# Reading a Nanobody Interface on Ferrous Iron Transport Protein A

The target is ferrous iron transport protein A from Vampirovibrio, a member of a family of small proteins associated with bacterial iron uptake. The binder is a nanobody. Both the structures and the binding changes described here are predictions from a computational model; none has been measured.

Target sequence: MQLLQADVGKTLFIRTIADPQAATAAIRLGISSGETVVLAAKVPGGPLVLQRGNVEIALGRDICKHIEVDAE

Starting design: EVQLQESGGGLVQAGGSLRLSCAASGSLPSDSVMGWYRQAPGKQREVVAVISSELIPNYVDSVKGRFTISRDNAKNTVYLQMNSLKPEDTAVYYCNVYRPYGVSIVEWGKGTLVTVSS

Folding the sequences together gives this model.
């Protein structure tokens, strides 16, 4: 499914990041295919917040639109 | 690195008001968004309100009409005016800062406790 369609609180498996520039930006903060994250928040009018371990990472919707996930 | 310090929490009667402040030390990105989240005992931390560097606020439905977020860019400080407080608003309130586009680490404050008694 698209990351933007996921529900807050769900554990997500990152399948693909389809755009190379988006993938490069996300990898710098440990967001890549094969990683598991929790969708911690959808900011009203703004980014999605992913929790990876003890770190929370904001992903702008410009990045999120390129990401497909599986919900657990 | 940015450090965030919340203040203004405390004990208040239902129907009362509190104003929270959160000052950022260091430089913020010019496009930064500041926000308030809260975590009640036994619950997940949830977003309350956010405000852009252009002072455009967004609220969750449960606080619309009761809470007002504001921001002073000269002081790198975000405020949350909380009116008509209910016991359900009891939580630790955290401020944060992040960038609205791209990928960024969310910076969090240490939190300030708000207790609303009936």
């Amino acid at each position: 499914m698209q990351l933007l369609q996921a529900d807050v609180g769900k554990t997500l498996f990152i399948r693909t990041i389809a755009d190379p520039q988006a993938a490069t930006a996300a990898i710098r903060l440990g967001i890549s295919s094969g990683e598991t994250v929790v969708l911690a928040a959808k900011v009203p009018g703004g980014p999605l917040v992913l929790q990876r371990g003890n770190v929370e990472i904001a992903l702008g919707r410009d990045i999120c639109k390129h990401i497909e996930v599986d919900a657990e | 690195e940015v450090q965030l310090q919340e203040s203004g929490g405390g004990l208040v009667q239902a129907g009362g008001s509190l104003r929270l402040s959160c000052a950022a030390s260091g430089s913020l990105p010019s496009d930064s968004v500041m926000g308030w989240y809260r975590q009640a005992p036994g619950k997940q931390r949830e977003v309350v309100a956010v405000i852009s560097s252009e002072l455009i606020p967004n609220y969750v439905d449960s606080v619309k009409g009761r809470f007002t977020i504001s921001r002073d860019n000269a002081k790198n400080t975000v405020y949350l005016q909380m009116n008509s407080l209910k016991p359900e608003d009891t939580a630790v309130y955290y401020c944060n800062v992040y960038r609205p586009y791209g990928v960024s680490i969310v910076e969090w404050g240490k939190g300030t406790l708000v207790t609303v008694s009936s």

Residues are numbered sequentially along each chain, not by an antibody scheme.

The nanobody's third binding loop, CDR3, does most of the work. It runs beside the target strand containing E56, I57, A58 and L59. Binder residues S104 and V106 form backbone-to-backbone hydrogen bonds with A58 and E56, and G102 does the same with G60 while its backbone also bonds to D62. Between these anchors, V103 reaches a non-polar pocket of A25, A26, L29, L59 and I63, and I105 rests on L29 and V55. Y98 covers V43, P47 and A58, and Y101 lies against D62.

The rest of the binder frames this loop. In CDR2, V50 touches V43 and N58 touches P44. In the framework, Y37 meets A41, V47 meets P44, R45 forms a salt bridge with E56, and W108 both hydrogen-bonds to E56 and lies against it.

Each step below tests one or two substitutions against the baseline, the best design so far.

## Step 1: Y98S and S104R

If Y98S and S104R are introduced into the binder together, binding to the target is predicted to weaken greatly. In the baseline, Y98 covers V43, P47 and A58, while S104 bonds to A58 through its backbone. The model finds no reliable arrangement for the variant, so its new contacts cannot be read. Serine offers far less surface than tyrosine, and arginine brings bulk and charge; either could be responsible. The baseline stays as it is.

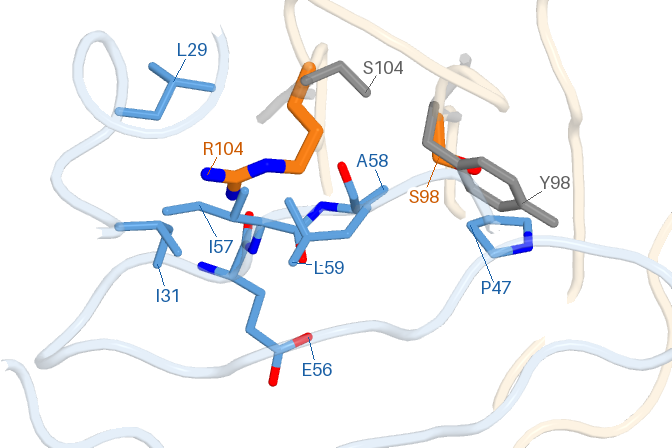
Y98S and S104R laid onto the earlier design's pose, near target residues P47, I57 and A58; the old side chains are gray, the new ones orange and the target's residues blue. In every panel, a dashed line is a polar contact in that particular model; the discussion ignores those that don't recur across predictions.

## Step 2: G102V and S104K

Consider G102V with S104K. Relative to the baseline, the predicted affinity of this binder for the target is sharply lowered. Both residues sit in CDR3 and hold the target through their backbones: G102 to G60 and D62, S104 to A58. The variant has no dependable modelled pose. A plausible reason is that both sites gain side-chain bulk where the loop runs close to the target, though the pair cannot be separated. Neither substitution is kept.

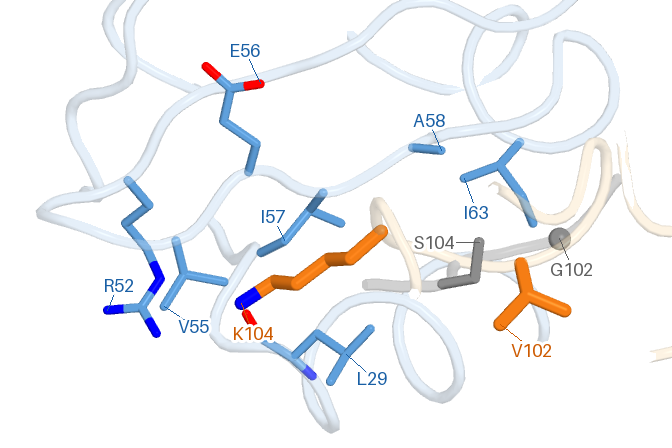
G102V and S104K laid onto the earlier design's pose, with target residues E56, I57, A58 and I63 among those drawn.

## Step 3: R99H and G102W

Scoring of R99H with G102W against the target places the pair far below the baseline, as a prediction. R99, in CDR3, only grazes P47 and A58, whereas G102 supplies backbone bonds to G60 and D62. The model again settles on no trustworthy pose. Replacing glycine, which has no side chain, with bulky tryptophan is the more obvious disturbance, but R99H is not cleared by this test. The baseline is unchanged.

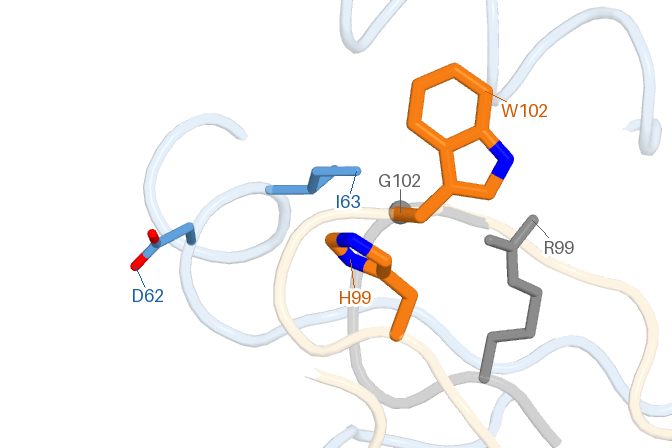
R99H and G102W, with target residues D62 and I63 drawn.

## Step 4: V103A

For binding to the target, V103A is predicted to be neutral. V103 is the CDR3 residue that fills the pocket formed by A25, A26, L29, L59 and I63. Alanine remains near most of these residues but touches them only lightly. It is smaller yet still non-polar, which may be why the thinner contact costs nothing overall. With no predicted gain, valine stays in the baseline.

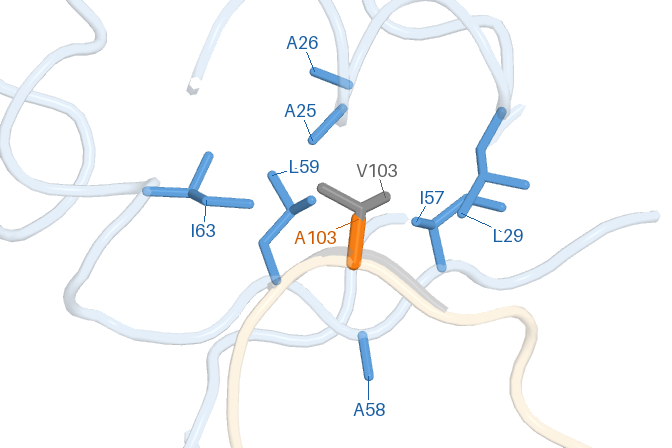
V103A, with target residues A25, A26, L29, L59 and I63 among those drawn.

## Step 5: V50F and S104D

V50F with S104D, and the predicted consequence for complex formation with the target: a large loss. V50 lies in CDR2 against V43, and S104 in CDR3 holds A58 through its backbone. No confident arrangement emerges for the variant. The aspartate places a negative charge close to non-polar target residues, a likely source of trouble, but the larger phenylalanine could contribute too. The baseline keeps V50 and S104.

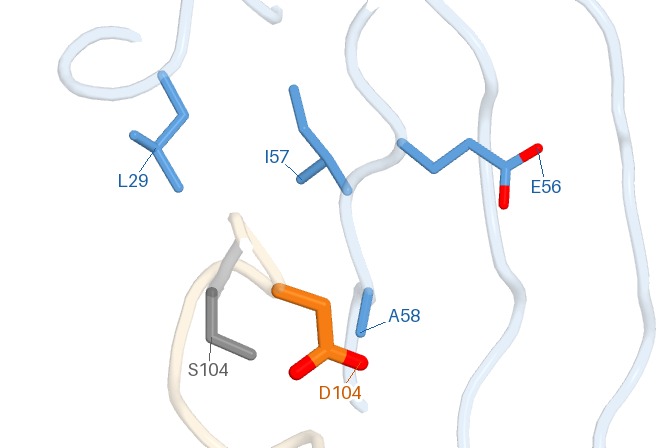
S104D laid onto the earlier design's pose, with target residues L29, E56, I57 and A58 drawn.

## Step 6: E54D and Y101R

If E54D and Y101R are introduced into the binder, predicted binding to the target stays about the same. E54, in CDR2, has no steady target contact before or after the change. Y101, in CDR3, lies against D62, and R101 does so too; arginine's positive charge suits the acidic D62. Elsewhere, N58 loses its contact with P44, without a visible net penalty. Neither substitution is carried forward.

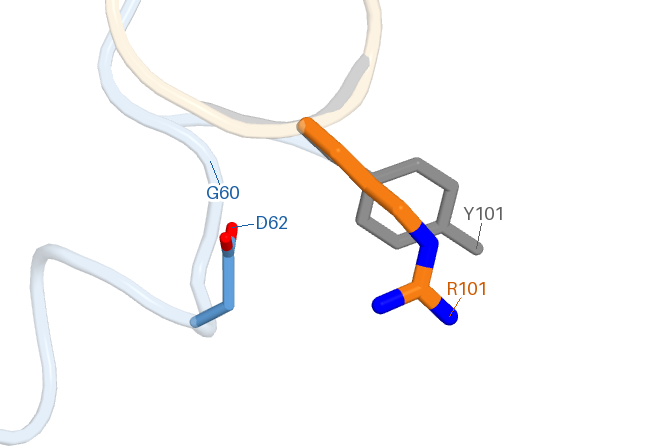
Y101R, with target residues G60 and D62 drawn.

## Step 7: N58K and Y98H

Consider N58K with Y98H. Relative to the baseline, the predicted affinity of the binder for the target is raised. K58, in CDR2, keeps the contact with P44 that N58 had. H98, in CDR3, still covers P47 and A58 but gives up V43. Histidine is smaller than tyrosine while remaining aromatic, so it can plausibly retain part of the old surface. The contacts do not explain the gain, nor which substitution brings it. Both enter the baseline.

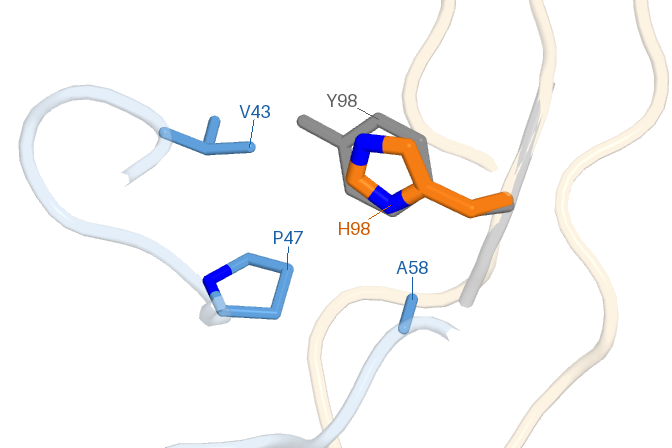
Y98H, with target residues V43, P47 and A58 drawn.

## Step 8: I105L

Scoring of I105L against the target places it level with the baseline, as a prediction. I105 sits in CDR3 against L29 and V55. Leucine keeps V55 but loses the close contact with L29. The two side chains are equally large and equally non-polar, which probably accounts for the small effect. Isoleucine remains.

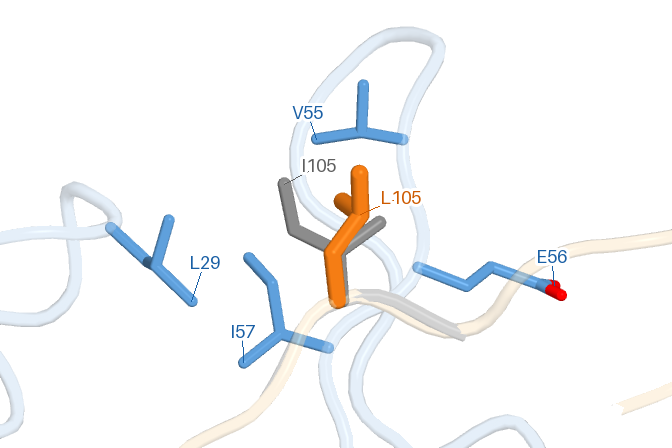
I105L, with target residues L29, V55, E56 and I57 drawn.

## Step 9: S104E

For binding to the target, S104E is predicted to be strongly detrimental. This time position 104 changes alone, so the loss belongs to it. S104 bonds to A58 backbone to backbone, and the model offers no reliable pose once glutamate replaces it. Serine's own side chain is not what makes that bond; the likelier problem is a larger, charged group beside non-polar L29, I57 and A58. Serine stays.

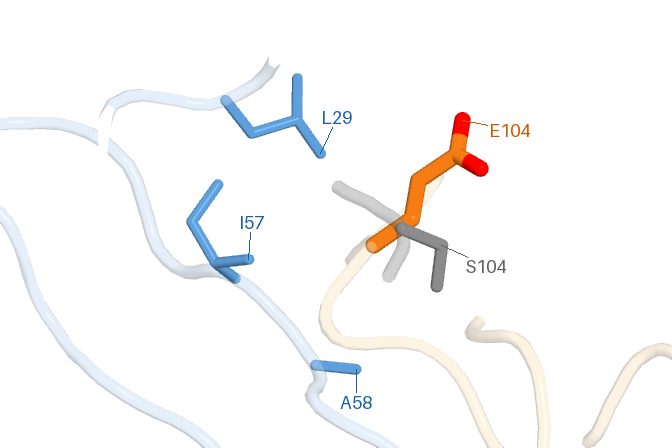
S104E laid onto the earlier design's pose, with target residues L29, I57 and A58 drawn.

## Step 10: V103A

V103A returns, now on a baseline containing K58 and H98, and the predicted consequence for complex formation with the target is a gain. V103 fills the pocket of A25, A26, L29, L59 and I63; A103 keeps a firm contact only with A25. K58 additionally reaches G45, while Y101 lets go of D62. Less contact accompanies better predicted binding, so the contacts do not explain the result. The altered surroundings may matter, since the same change was neutral in step 4. A103 joins the baseline.

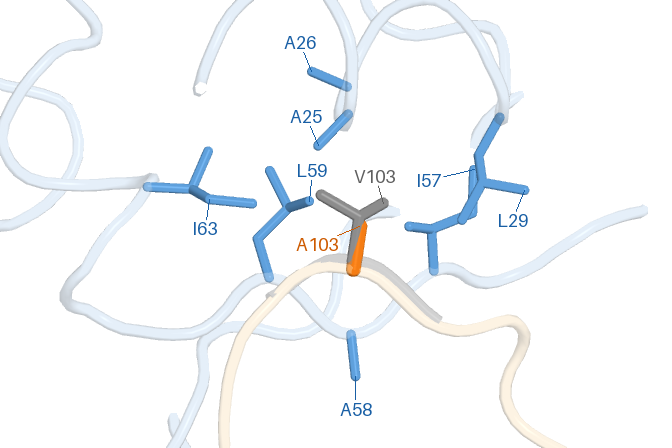
V103A, with target residues A25, A26, L29, L59 and I63 among those drawn.

## Step 11: I56T and K58N

If I56T and K58N are introduced into the binder, binding to the target is predicted to stay about the same. Both positions are in CDR2. Residue 56 has no steady target contact as isoleucine or as threonine. K58 touches P44 and G45; N58 keeps P44 and loses G45. The shared P44 contact may be what matters more here. The baseline retains I56 and K58.

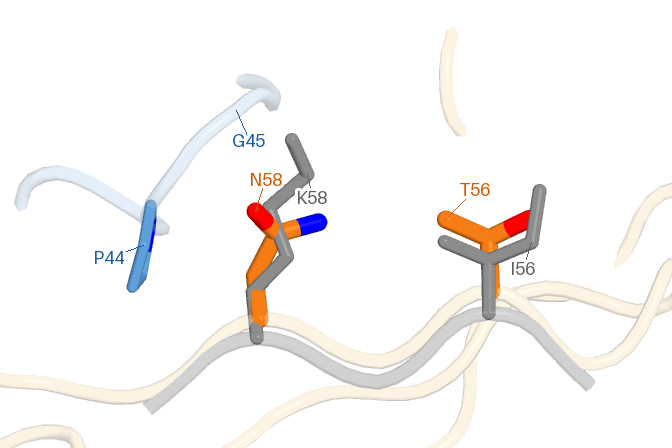
I56T and K58N, with target residues P44 and G45 drawn.

## Step 12: E54D

Consider E54D on its own. Relative to the baseline, predicted affinity for the target is neither raised nor lowered. This CDR2 residue makes no steady target contact in either form, and aspartate preserves glutamate's negative charge. K58 loses its touch on G45, again at no evident cost. Glutamate stays.

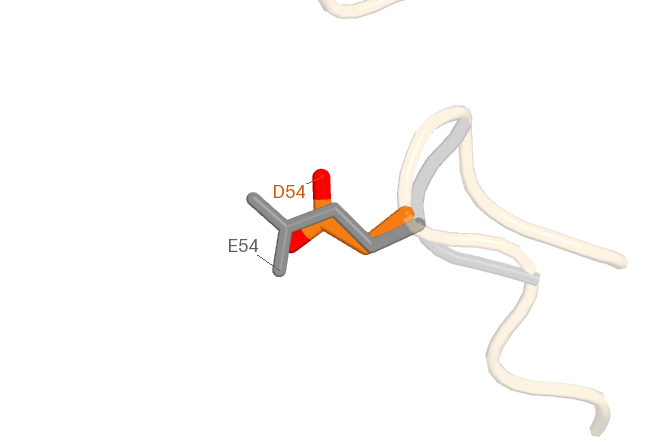
E54D, with no target residue close enough to be drawn.

## Step 13: R99K and P100E

Scoring of R99K with P100E against the target places the pair above the baseline, as a prediction. Both residues sit in CDR3 at the margin of the interface. Position 99 grazes P47 and A58, and position 100 grazes P47 and G60, before and after alike. Lysine preserves arginine's positive charge, while glutamate introduces a negative one. Y101 regains D62 and K58 loses G45, but these shifts do not clearly account for the gain, and the pair is not separated. Both substitutions are carried forward.

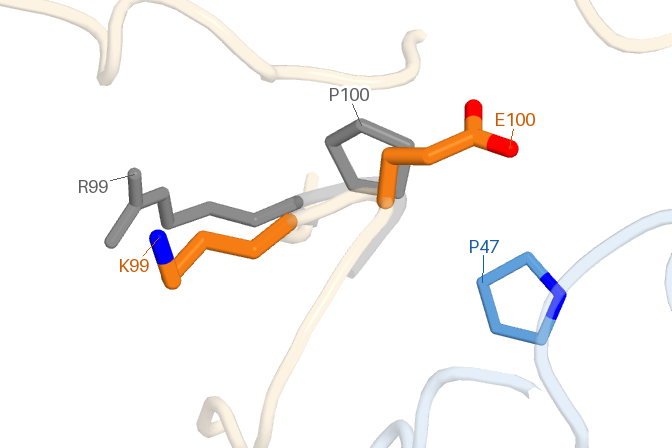
R99K and P100E, with target residue P47 drawn.

## Step 14: K99Y

For binding to the target, K99Y is predicted to be strongly detrimental. K99 in CDR3 lightly touches P47 and A58; Y99 lightly touches only P47. Tyrosine exchanges a flexible, charged side chain for a rigid aromatic one, which may not suit this place. Still, the lost contact is too slight to explain so large a drop. Lysine stays in the baseline.

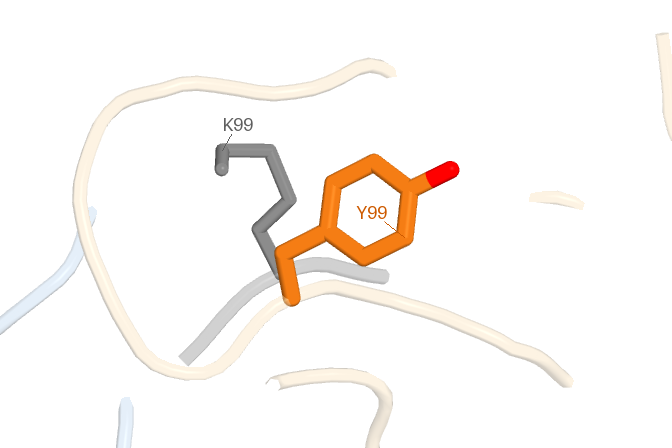
K99Y, with no target residue close enough to be drawn.

## Step 15: E100D and G102R

E100D with G102R, and the predicted consequence for complex formation with the target: a large loss. D100 no longer grazes P47 and G60. R102 keeps the backbone bond with G60 but loses the one to D62, and neighboring Y101 also leaves D62. The bulk of arginine where glycine had no side chain probably disturbs this end of the loop, though E100D may share the blame. The baseline keeps E100 and G102.

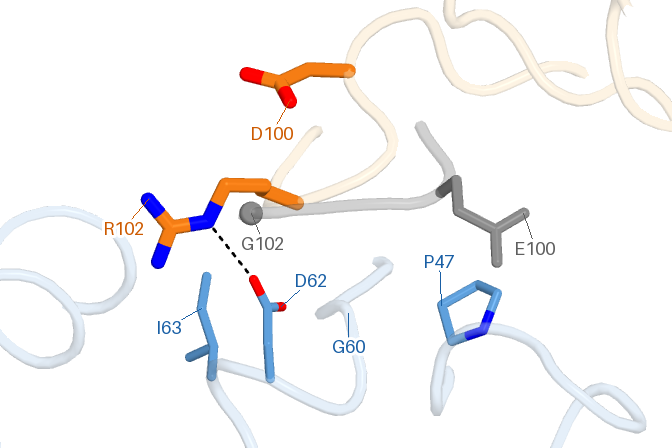
E100D and G102R, with target residues P47, G60, D62 and I63 drawn.

## Step 16: G102D and V106I

If G102D and V106I are introduced into the binder, predicted binding to the target weakens greatly. G102 bonds through its backbone to G60 and D62. V106, farther along CDR3, pairs with E56 by backbone and covers V49, E56, I57 and A58. The model gives no dependable pose for the variant. Aspartate would bring a negative charge close to acidic D62, a likely source of repulsion, while V106I remains untested alone. Neither is kept.

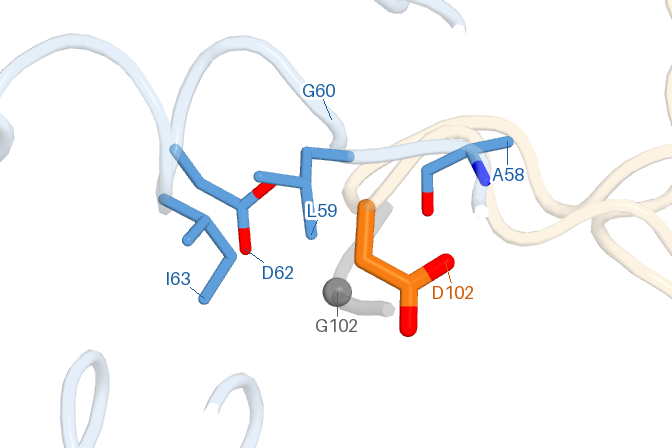
G102D laid onto the earlier design's pose, with target residues A58, L59, G60, D62 and I63 drawn.

## Step 17: Y101W

Consider Y101W. Relative to the baseline, predicted affinity for the target is neither raised nor lowered. Y101 lies against D62 at the end of the CDR3 contact, and W101 does the same. Both are large aromatic residues, so one can plausibly stand in for the other. Tyrosine remains.

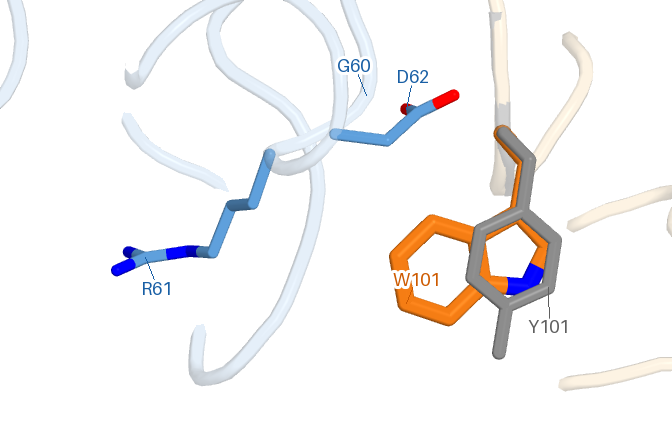
Y101W, with target residues G60, R61 and D62 drawn.

## Step 18: H98Y and A103I

Scoring of H98Y with A103I against the target places the pair far below the baseline, as a prediction. Y98 covers P47 and A58 just as H98 does. I103 fills the pocket of A25, A26, L29, L59 and I63 much more fully than A103, yet the design fares worse. V47, in the framework, loses P44. Perhaps the larger side chains crowd the fit, but the two are not separated. H98 and A103 stay.

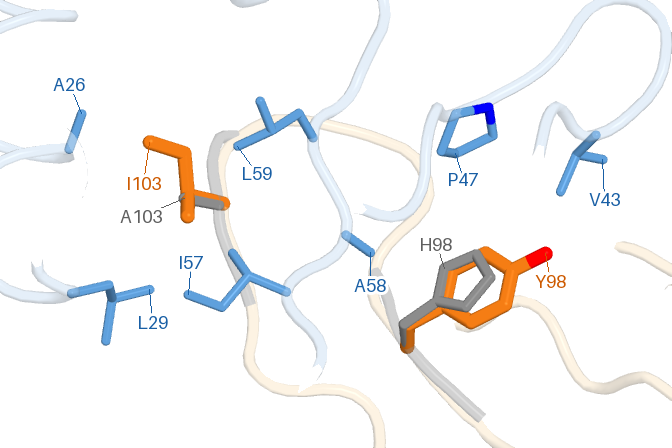
H98Y and A103I, with target residues A26, L29, P47, A58 and L59 among those drawn.

## Step 19: I56T

For binding to the target, I56T is predicted to be neutral. Isoleucine and threonine alike make no steady target contact from this CDR2 position. With no direct contact to alter, the exchange of a non-polar side chain for a more polar one has little to act on. Isoleucine stays.

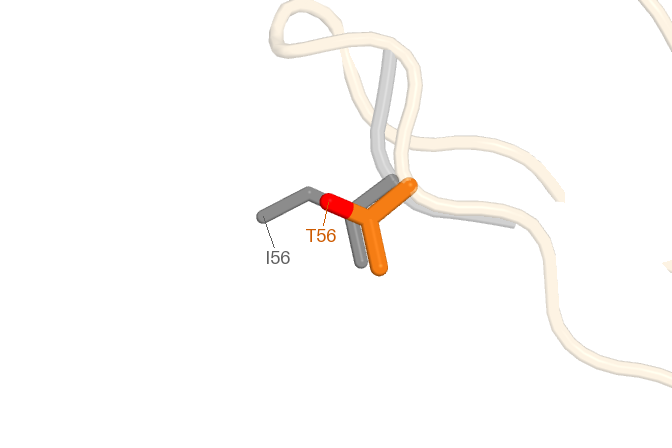
I56T, with no target residue close enough to be drawn.

## The final design

The best design overall is the baseline left after step 13. It carries N58K, Y98H, R99K, P100E and V103A, and its predicted binding is far better than that of the starting design.

Final design: EVQLQESGGGLVQAGGSLRLSCAASGSLPSDSVMGWYRQAPGKQREVVAVISSELIPKYVDSVKGRFTISRDNAKNTVYLQMNSLKPEDTAVYYCNVHKEYGASIVEWGKGTLVTVSS

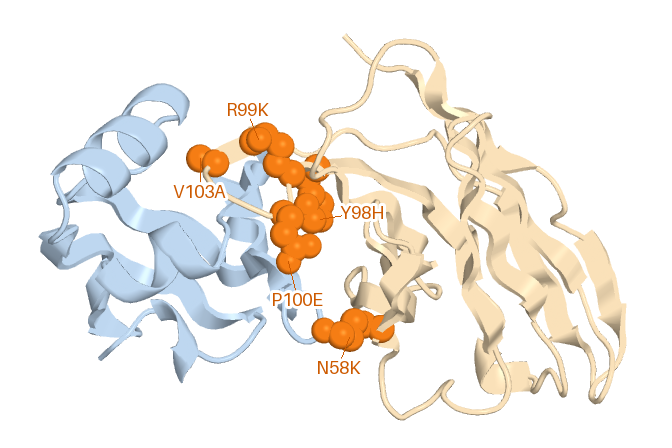
The whole final complex, with the target in pale blue, the binder in pale orange and the side chains that differ from the start as orange spheres.

## What this target wants from a binder

The predictions favor a CDR3 that holds the E56–L59 strand, and neighboring G60 and D62, largely through its backbone. Position 104 is the clearest case: every charged replacement of serine coincides with a large loss, and glutamate does so alone. A small, uncharged residue is the safer choice there. Position 102 favors glycine: valine, tryptophan, arginine and aspartate all accompany large losses, although each arrives with a second substitution.

At position 103, filling the non-polar pocket is not a goal in itself. Alanine is neutral in one background and favorable in another, while isoleucine appears in a much weaker pair. Position 105 tolerates either isoleucine or leucine against V55. Position 101 accepts tyrosine, tryptophan or, alongside E54D, arginine beside acidic D62.

Position 98 appears to favor histidine over P47 and A58, but it never changes alone. Position 99 favors lysine over tyrosine; lysine enters together with glutamate at 100, so their separate shares are unknown. At position 58, lysine arrives with a gain, yet returning to asparagine alongside I56T costs nothing, so its value is uncertain. Positions 54 and 56 offer little leverage in the changes tried.

Y37, R45, V47 and W108 are never varied. Their contacts, especially the salt bridge and hydrogen bond to E56, are reasonable to preserve, but their importance is untested. Above all, the predictions advise against adding bulk or charge where the loop's backbone meets the target, and against judging a substitution by how much surface it touches.